Fitting a minibinder to a GNAT family N-acetyltransferase

A site made of a strand edge and neighbouring helices poses a mixed chemical problem. Backbone groups, polar side chains and nonpolar patches lie close together, and a binder must compensate each for the water it displaces. Here the site belongs to a GNAT family N-acetyltransferase from Thiomicrorhabdus, and the binder has 73 residues. All structures and binding effects below are computed and would need experiments to confirm them.

The target, possibly one domain of the protein: MATIMNETVYQKAQTHDIHLLNHFLKQHHQASASRGDFNYIAKRDNTIVGCARLISIGSTNQMENSFWLRGVFVREENRRQGIASQLIEFMHQDLLQRQTMDGLSESTCFAFPLRHLNGFYEALGYEHCEIDSLPESLQQRYRQALNTGKNWLCMMKTID

The starting binder: MLPPALVISEEGRLRVEIRRRPGRPDELTASVFYGRGRLVASVTARDASELTPAIQESLVARGLAEAKARLRQ

The two are predicted to dock like this:
Amino acid sequence: MATIMNETVYQKAQTHDIHLLNHFLKQHHQASASRGDFNYIAKRDNTIVGCARLISIGSTNQMENSFWLRGVFVREENRRQGIASQLIEFMHQDLLQRQTMDGLSESTCFAFPLRHLNGFYEALGYEHCEIDSLPESLQQRYRQALNTGKNWLCMMKTID
Amino acid sequence: MLPPALVISEEGRLRVEIRRRPGRPDELTASVFYGRGRLVASVTARDASELTPAIQESLVARGLAEAKARLRQ
């Protein structure tokens, strides 16, 4: 049987995946993932090698269309192989299909990457934005980060 | 938006579309959709500068297997 080596599988985590994801995150000293967020995982040889998440921002009484992109992490031995960028592209494609199938408004993803990641996020279609373009809760978070000396950029992407 | 698919392969309600990403000439990605287009999984093969029959067969088979596993849950 011939098998393509170096295959990476991208998928949205289901509820039953969360304990394995949190085991992975704990092993790598990363913050836990919540079942209430949209969690995405990258796998090789049926082993999680990377993850990212979208945290819903704003009211849930109508629809969820604003998200905070967080928790992008790939284990050290699998870095520089394009996994993080492909995982985020999978996440964007998933949001687009959700919008299309459910007839939802365009979603917006917000990110606060470190300054040296500017090119990475721009290549994924993120653009710099003003603080006033953020949902109120993210404005507070961004201001707090700046006040404590963090080198966060403020970026957004419309999923269309 | 996705670029045009190089290959489309269907099995039941699953559809596998193989694409090459702009700027990634050595990679091929198989995206697997269910029903009316719900994205279930994707599989990317590195070091795949040509879409050979062997690579196509492997990506389609792997994509279908991953999607079927997700849908059985």

Each mutant is made from the best design so far, and all substitutions are in the binder.

On the binder's fourth strand, Val40 grazes target Gln11 and Phe90, while Val43 rests against target Glu7 and Val9. Can you tell whether V40K with V43L affects binding?

Prediction: It seems to, as binding weakens sharply. The mutant cannot be placed reliably on the target. Valine suits strands, so losing two may unsettle this one, but neither substitution can be blamed alone.

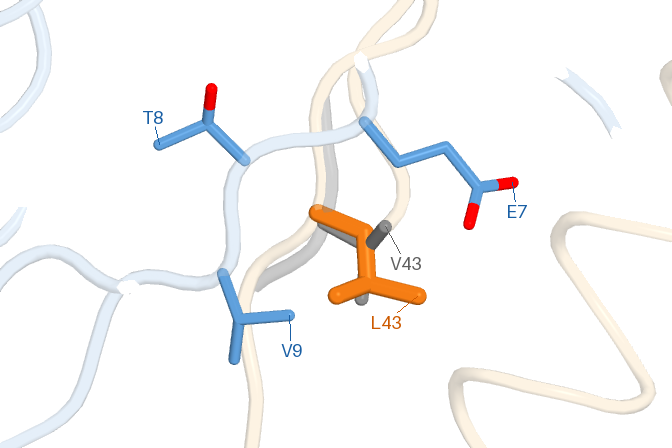
V43L is overlaid on the earlier pose near target Glu7, Thr8 and Val9, with the old side chain gray, the new one orange and target residues blue. The close-ups each come from a single predicted structure, whose polar contacts are dashed; only those that persist from model to model count as bonds in the text.

Further along that strand, Arg46 touches target Asn6 and Gln81 and lies near target Arg44. Does R46S leave binding unchanged?

Prediction: No, binding goes up. Ser46 hydrogen-bonds to the backbone of target Asn6 through both its backbone and its side chain. It probably extends the strand pairing while relieving repulsion between the arginines. R46S is carried forward.

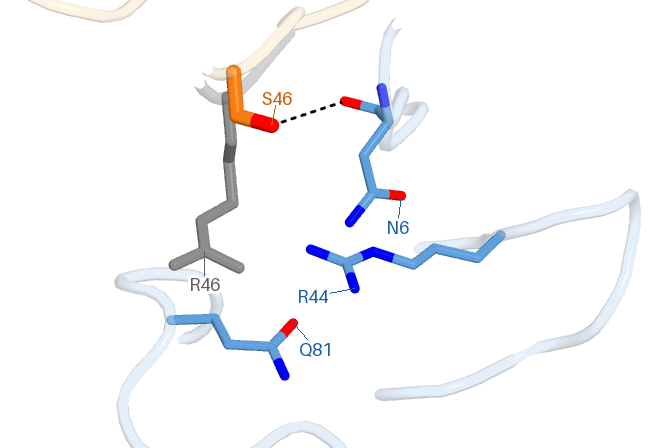
R46S is shown with target Asn6, Arg44 and Gln81.

In a binder loop, Arg21 lies against target Gln86 and forms a salt bridge with target Glu89. Does R21K make the binder bind better?

Prediction: No, it binds far worse. Lys21 keeps the salt bridge and hydrogen-bonds to Gln86, but binder Thr44 loses its contacts with that glutamine. Charge alone seems unable to replace arginine's reach and flat guanidinium group.

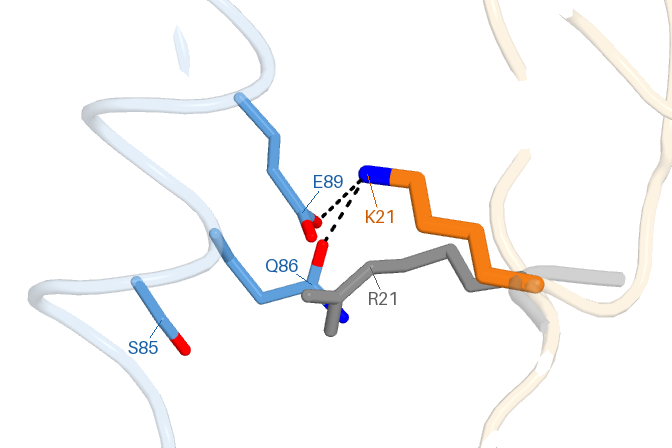
R21K is shown with target Ser85, Gln86 and Glu89.

Arg36, in another binder loop, only brushes target Met101. Does R36S affect binding?

Prediction: It seems to, as binding weakens. Ser36 makes no lasting contact with the target, though so faint a loss hardly explains the result.

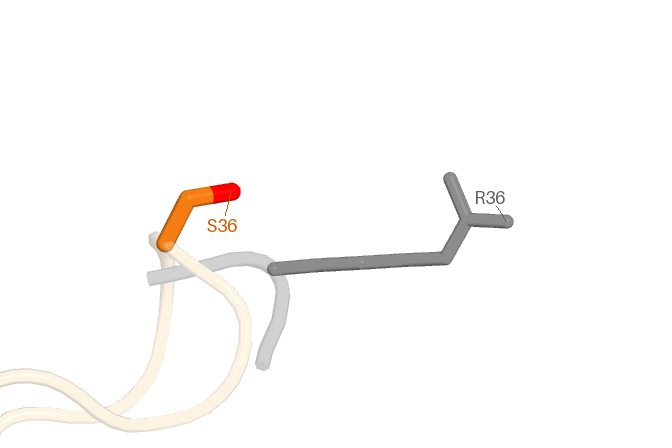
R36S is shown with the old binder overlaid on the new pose and no target residue close enough to draw.

Return to binder Arg21, which meets target Gln86 and Glu89. Does R21Y leave binding unchanged?

Prediction: No, binding drops steeply. No dependable bound arrangement emerges. Tyrosine cannot form the salt bridge, and its rigid ring may fit this polar patch poorly.

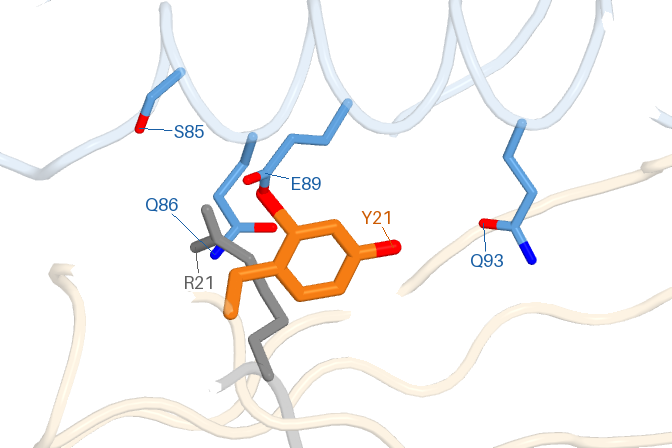
R21Y is shown with target Ser85, Gln86, Glu89 and Gln93.

Thr44, on the binder's fourth strand, pairs its backbone with target Thr8 and both touches and hydrogen-bonds to target Gln86. Does T44Q improve binding?

Prediction: No, binding is much worse. The binder's placement becomes uncertain. A long, flexible glutamine may support the paired strand less well than a compact, beta-branched residue, whose side chain forks next to the backbone.

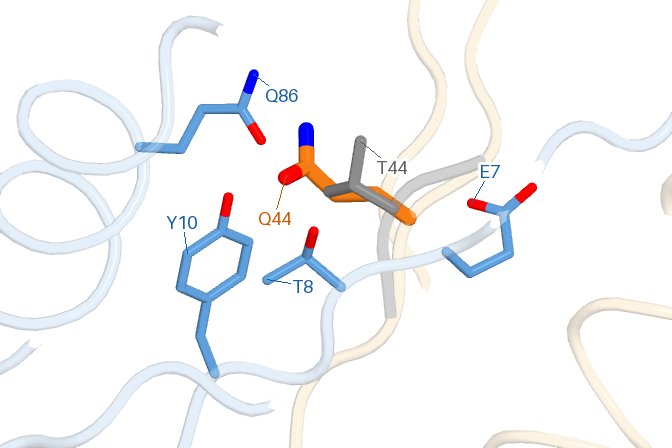
T44Q is shown with target Glu7, Thr8, Tyr10 and Gln86.

Gly37 begins the same binder strand, just within reach of target Gln97 and Met101. Would you expect G37A to affect binding?

Prediction: Binding appears to weaken greatly. The model settles on no clear complex. Perhaps there is no room for a methyl group, or the backbone needs angles that favor glycine.

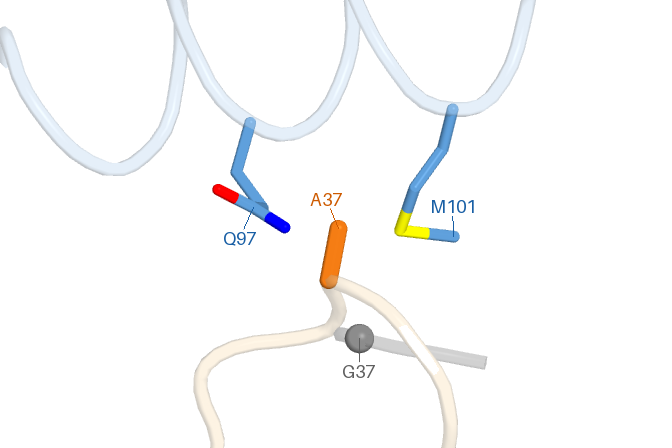
G37A is overlaid on the earlier pose beside target Gln97 and Met101.

Binder Leu39, also on this strand, nestles against target Phe90, Gln93 and Asp94. Does L39V leave binding unchanged?

Prediction: No, binding falls a long way. The mutant has no reliable position on the target. Valine is also nonpolar, but it is probably too short to reach across this helix surface.

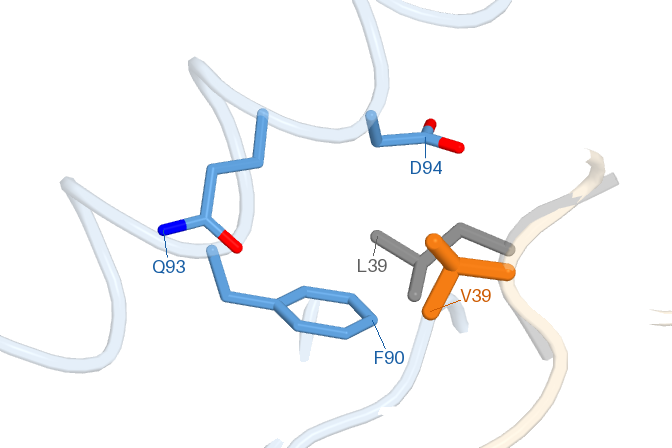
L39V is overlaid on the earlier pose beside target Phe90, Gln93 and Asp94.

Nearby, binder Ala41 lightly touches target Tyr10, Gln11 and Phe90. Does A41D strengthen binding?

Prediction: No, the mutant binds far worse. How it would sit is unclear. Aspartate is a poor strand former, and shielding its charge from water could be costly.

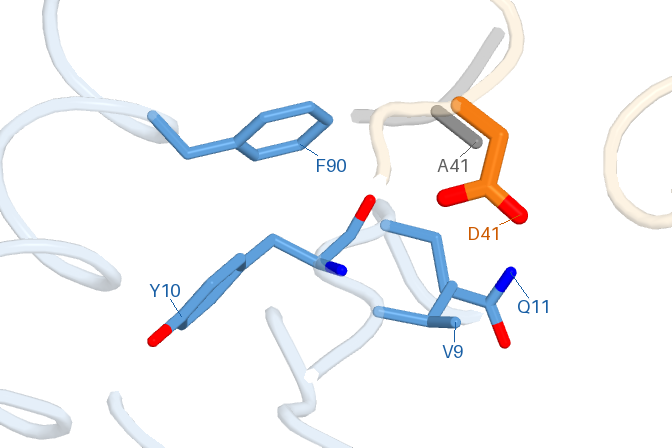
A41D is overlaid on the earlier pose beside target Val9, Tyr10, Gln11 and Phe90.

Phe33, on the binder's third strand, leans on target Gln97. Arg70, on the binder's helix, touches target Gln11 and Gln14, hydrogen-bonds to Gln11 and the target's Lys12 backbone, and forms a salt bridge with target Asp17, despite target Lys43 nearby. Do F33Y and R70K together affect binding?

Prediction: They seem to, as binding weakens severely. Tyr33 only skims Gln97, and Lys70 keeps just the Gln14 contact. Binder Leu2 and Leu39 also lose touch with target Gln93 and Asp94, respectively. Losing arginine's polar network is a plausible cause, but the two substitutions cannot be separated.

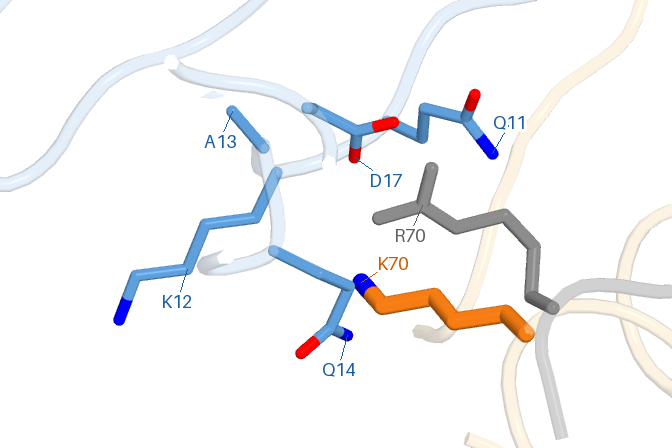
R70K is shown with target Gln11, Lys12, Gln14 and Asp17.

On the binder's helix, Arg62 lies against target Glu7 and forms a salt bridge with it. Does R62N leave binding unchanged?

Prediction: No, binding goes down sharply. No trustworthy complex is found. Short, neutral asparagine probably leaves Glu7 without a charged partner.

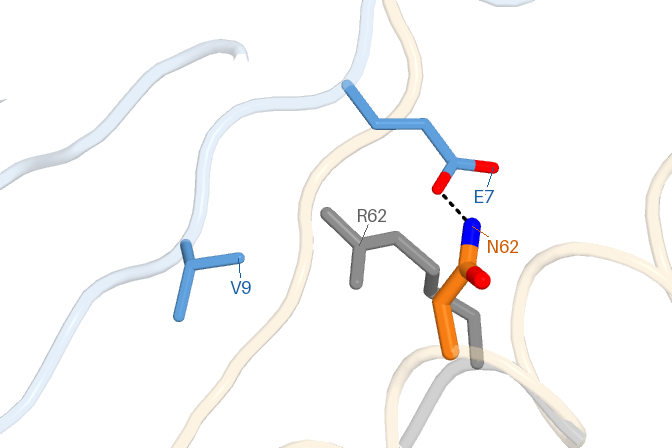
R62N is shown with target Glu7 and Val9.

One helical turn earlier, binder Ser58 now makes only glancing contact with target Met5 and Glu7. Does S58V make binding better?

Prediction: No, it is far worse. The bound position is unresolved, and the old contacts offer little explanation. Valine's branching may crowd the interface or strain the helix.

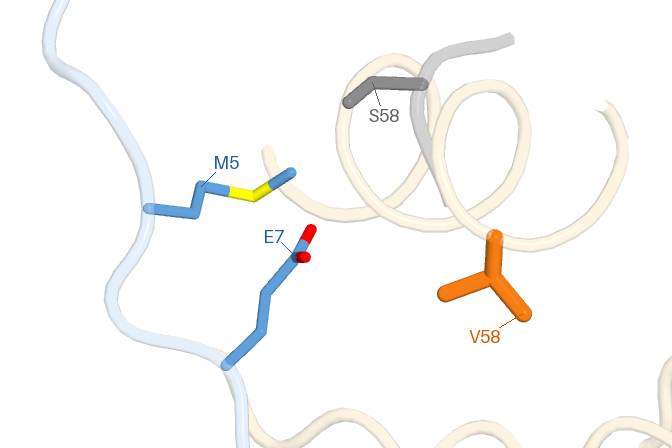
S58V is overlaid on the earlier pose beside target Met5 and Glu7.

Binder Thr44 still pairs with target Thr8 and hydrogen-bonds to target Gln86, while Ile55 on the binder's helix rests on target Met5. Can you tell whether T44V with I55F affects binding?

Prediction: It seems to, as binding improves. Val44 keeps the backbone pairing and sits against target Tyr10 and Gln86 without the side-chain hydrogen bond, while Phe55 meets target Ile4. Binder Asp47 gains a hydrogen bond to target Asn6 as binder Ser46 loses one. Better nonpolar packing, with beta branching preserved at position 44, may explain the gain, though neither substitution is tested alone. Both are carried forward.

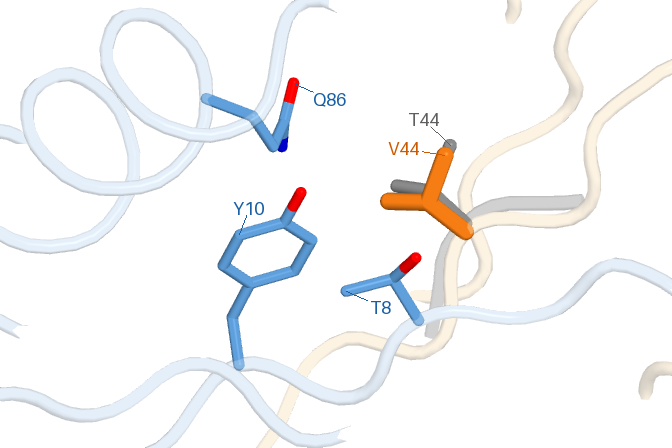
T44V is shown with target Thr8, Tyr10 and Gln86.

Back on the binder's fourth strand, Arg38 lies against target Met101. Does R38E leave binding unchanged?

Prediction: No, binding goes up. Glu38 keeps that contact, and binder Arg36 now presses against Met101 and hydrogen-bonds to its backbone, although the bond from binder Asp47 to target Asn6 disappears. Reversing a neighbouring positive charge may help Arg36 settle. R38E is carried forward.

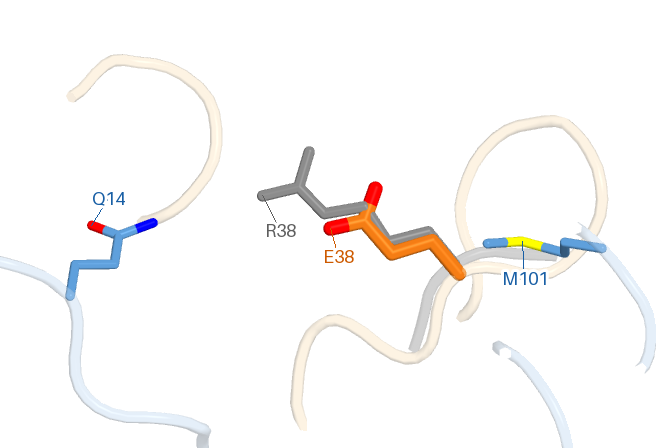
R38E is shown with target Gln14 and Met101.

In the best design so far, helix residue Phe55 rests on target Met5, while binder Glu66 touches target Val9 near the like charge of target Glu7. Do F55Q and E66R together improve binding?

Prediction: No, the mutant binds much worse. Gln55 has no stable target contact, and Arg66 still touches Val9. Binder Glu27 gains a hydrogen bond to target Gln86 as binder Arg21 loses one. Lost nonpolar packing may outweigh any relief of repulsion, but either substitution could be responsible.

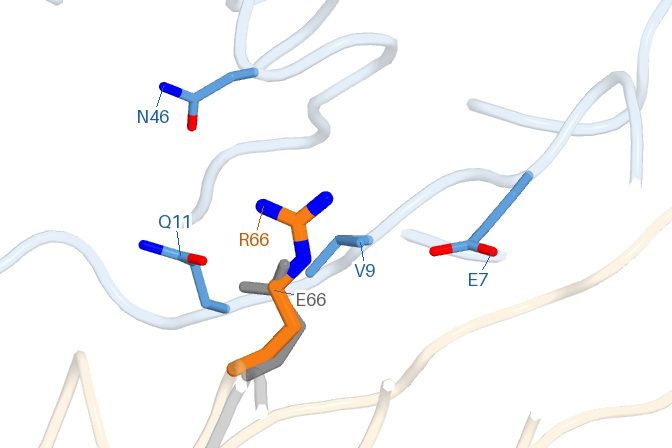
E66R is shown with target Glu7, Val9, Gln11 and Asn46.

Leu2, in the binder's opening loop, sits against target Gln93. Does L2N affect binding?

Prediction: It doesn't appear to. Asn2 only grazes Gln93, and binder Ser46 loses its packing against target Asn6, suggesting that these contacts contribute little. Leu2 stays.

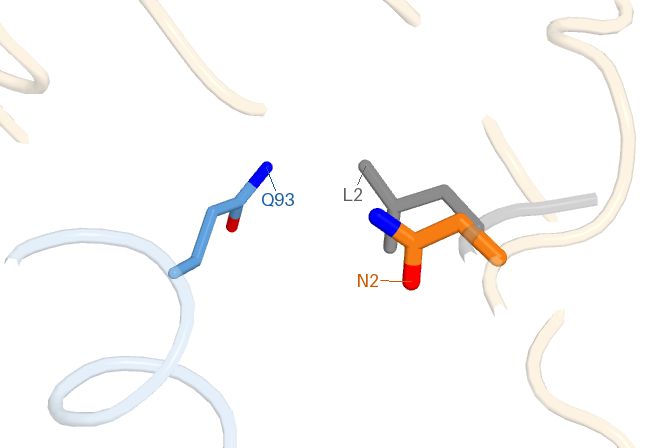
L2N is shown with target Gln93.

Binder Arg62 now touches target Met5 as well as its salt-bridge partner, target Glu7. Does R62Y leave binding unchanged?

Prediction: No, binding falls sharply. Tyr62 hydrogen-bonds to Glu7 and lies against it and target Val9, but the salt bridge is gone. Binder Glu27 gains a hydrogen bond to target Gln86, while binder Arg36 loses its packing against target Met101 and binder Ser46 parts from target Asn6. As with asparagine, a neutral residue seems a poor replacement for arginine here.

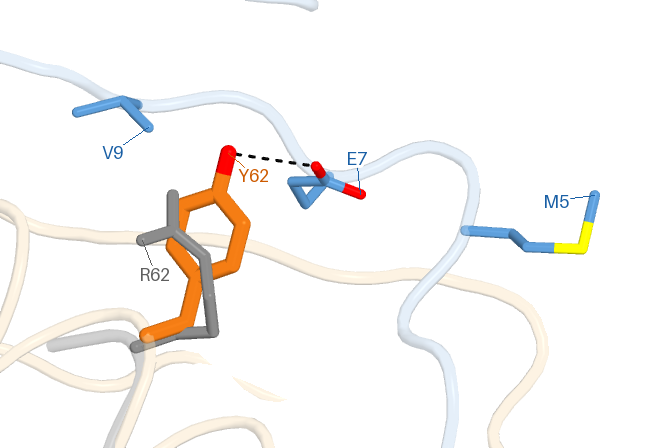
R62Y is shown with target Met5, Glu7 and Val9.

The best design overall carries R38E, T44V, R46S and I55F. It is predicted to bind far better than the starting design, with a confidently modelled interface.

Its sequence: MLPPALVISEEGRLRVEIRRRPGRPDELTASVFYGRGELVASVVASDASELTPAFQESLVARGLAEAKARLRQ

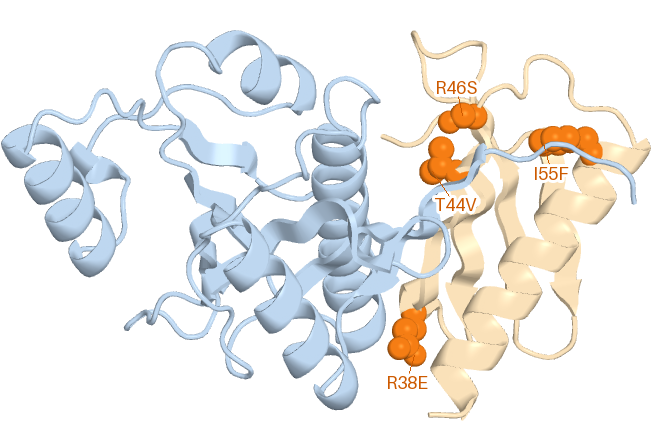
The whole final complex shows the target in pale blue and the binder in pale orange, with side chains that differ from the start as orange spheres.

The predictions favor a binder strand whose backbone at positions 42, 44 and 46 pairs with target Tyr10, Thr8 and Asn6. Along it, they favor leucine at 39 against target Phe90, a compact beta-branched residue at 44, and small, neutral serine at 46. Valine at 44 is favored jointly with phenylalanine at 55, which lies by target Met5, and glutamate at 38 works alongside arginine at 36 near target Met101.

Around that strand, the predictions favor binder arginines at 21 and 62, and probably 70, facing target Glu89, Glu7 and Asp17. They argue against replacing these arginines, even with lysine at 21, and against enlarging binder Gly37, shortening Leu39, or putting aspartate at 41 or valine at 58. Even positions that scarcely reach the target can be predicted to tolerate little change.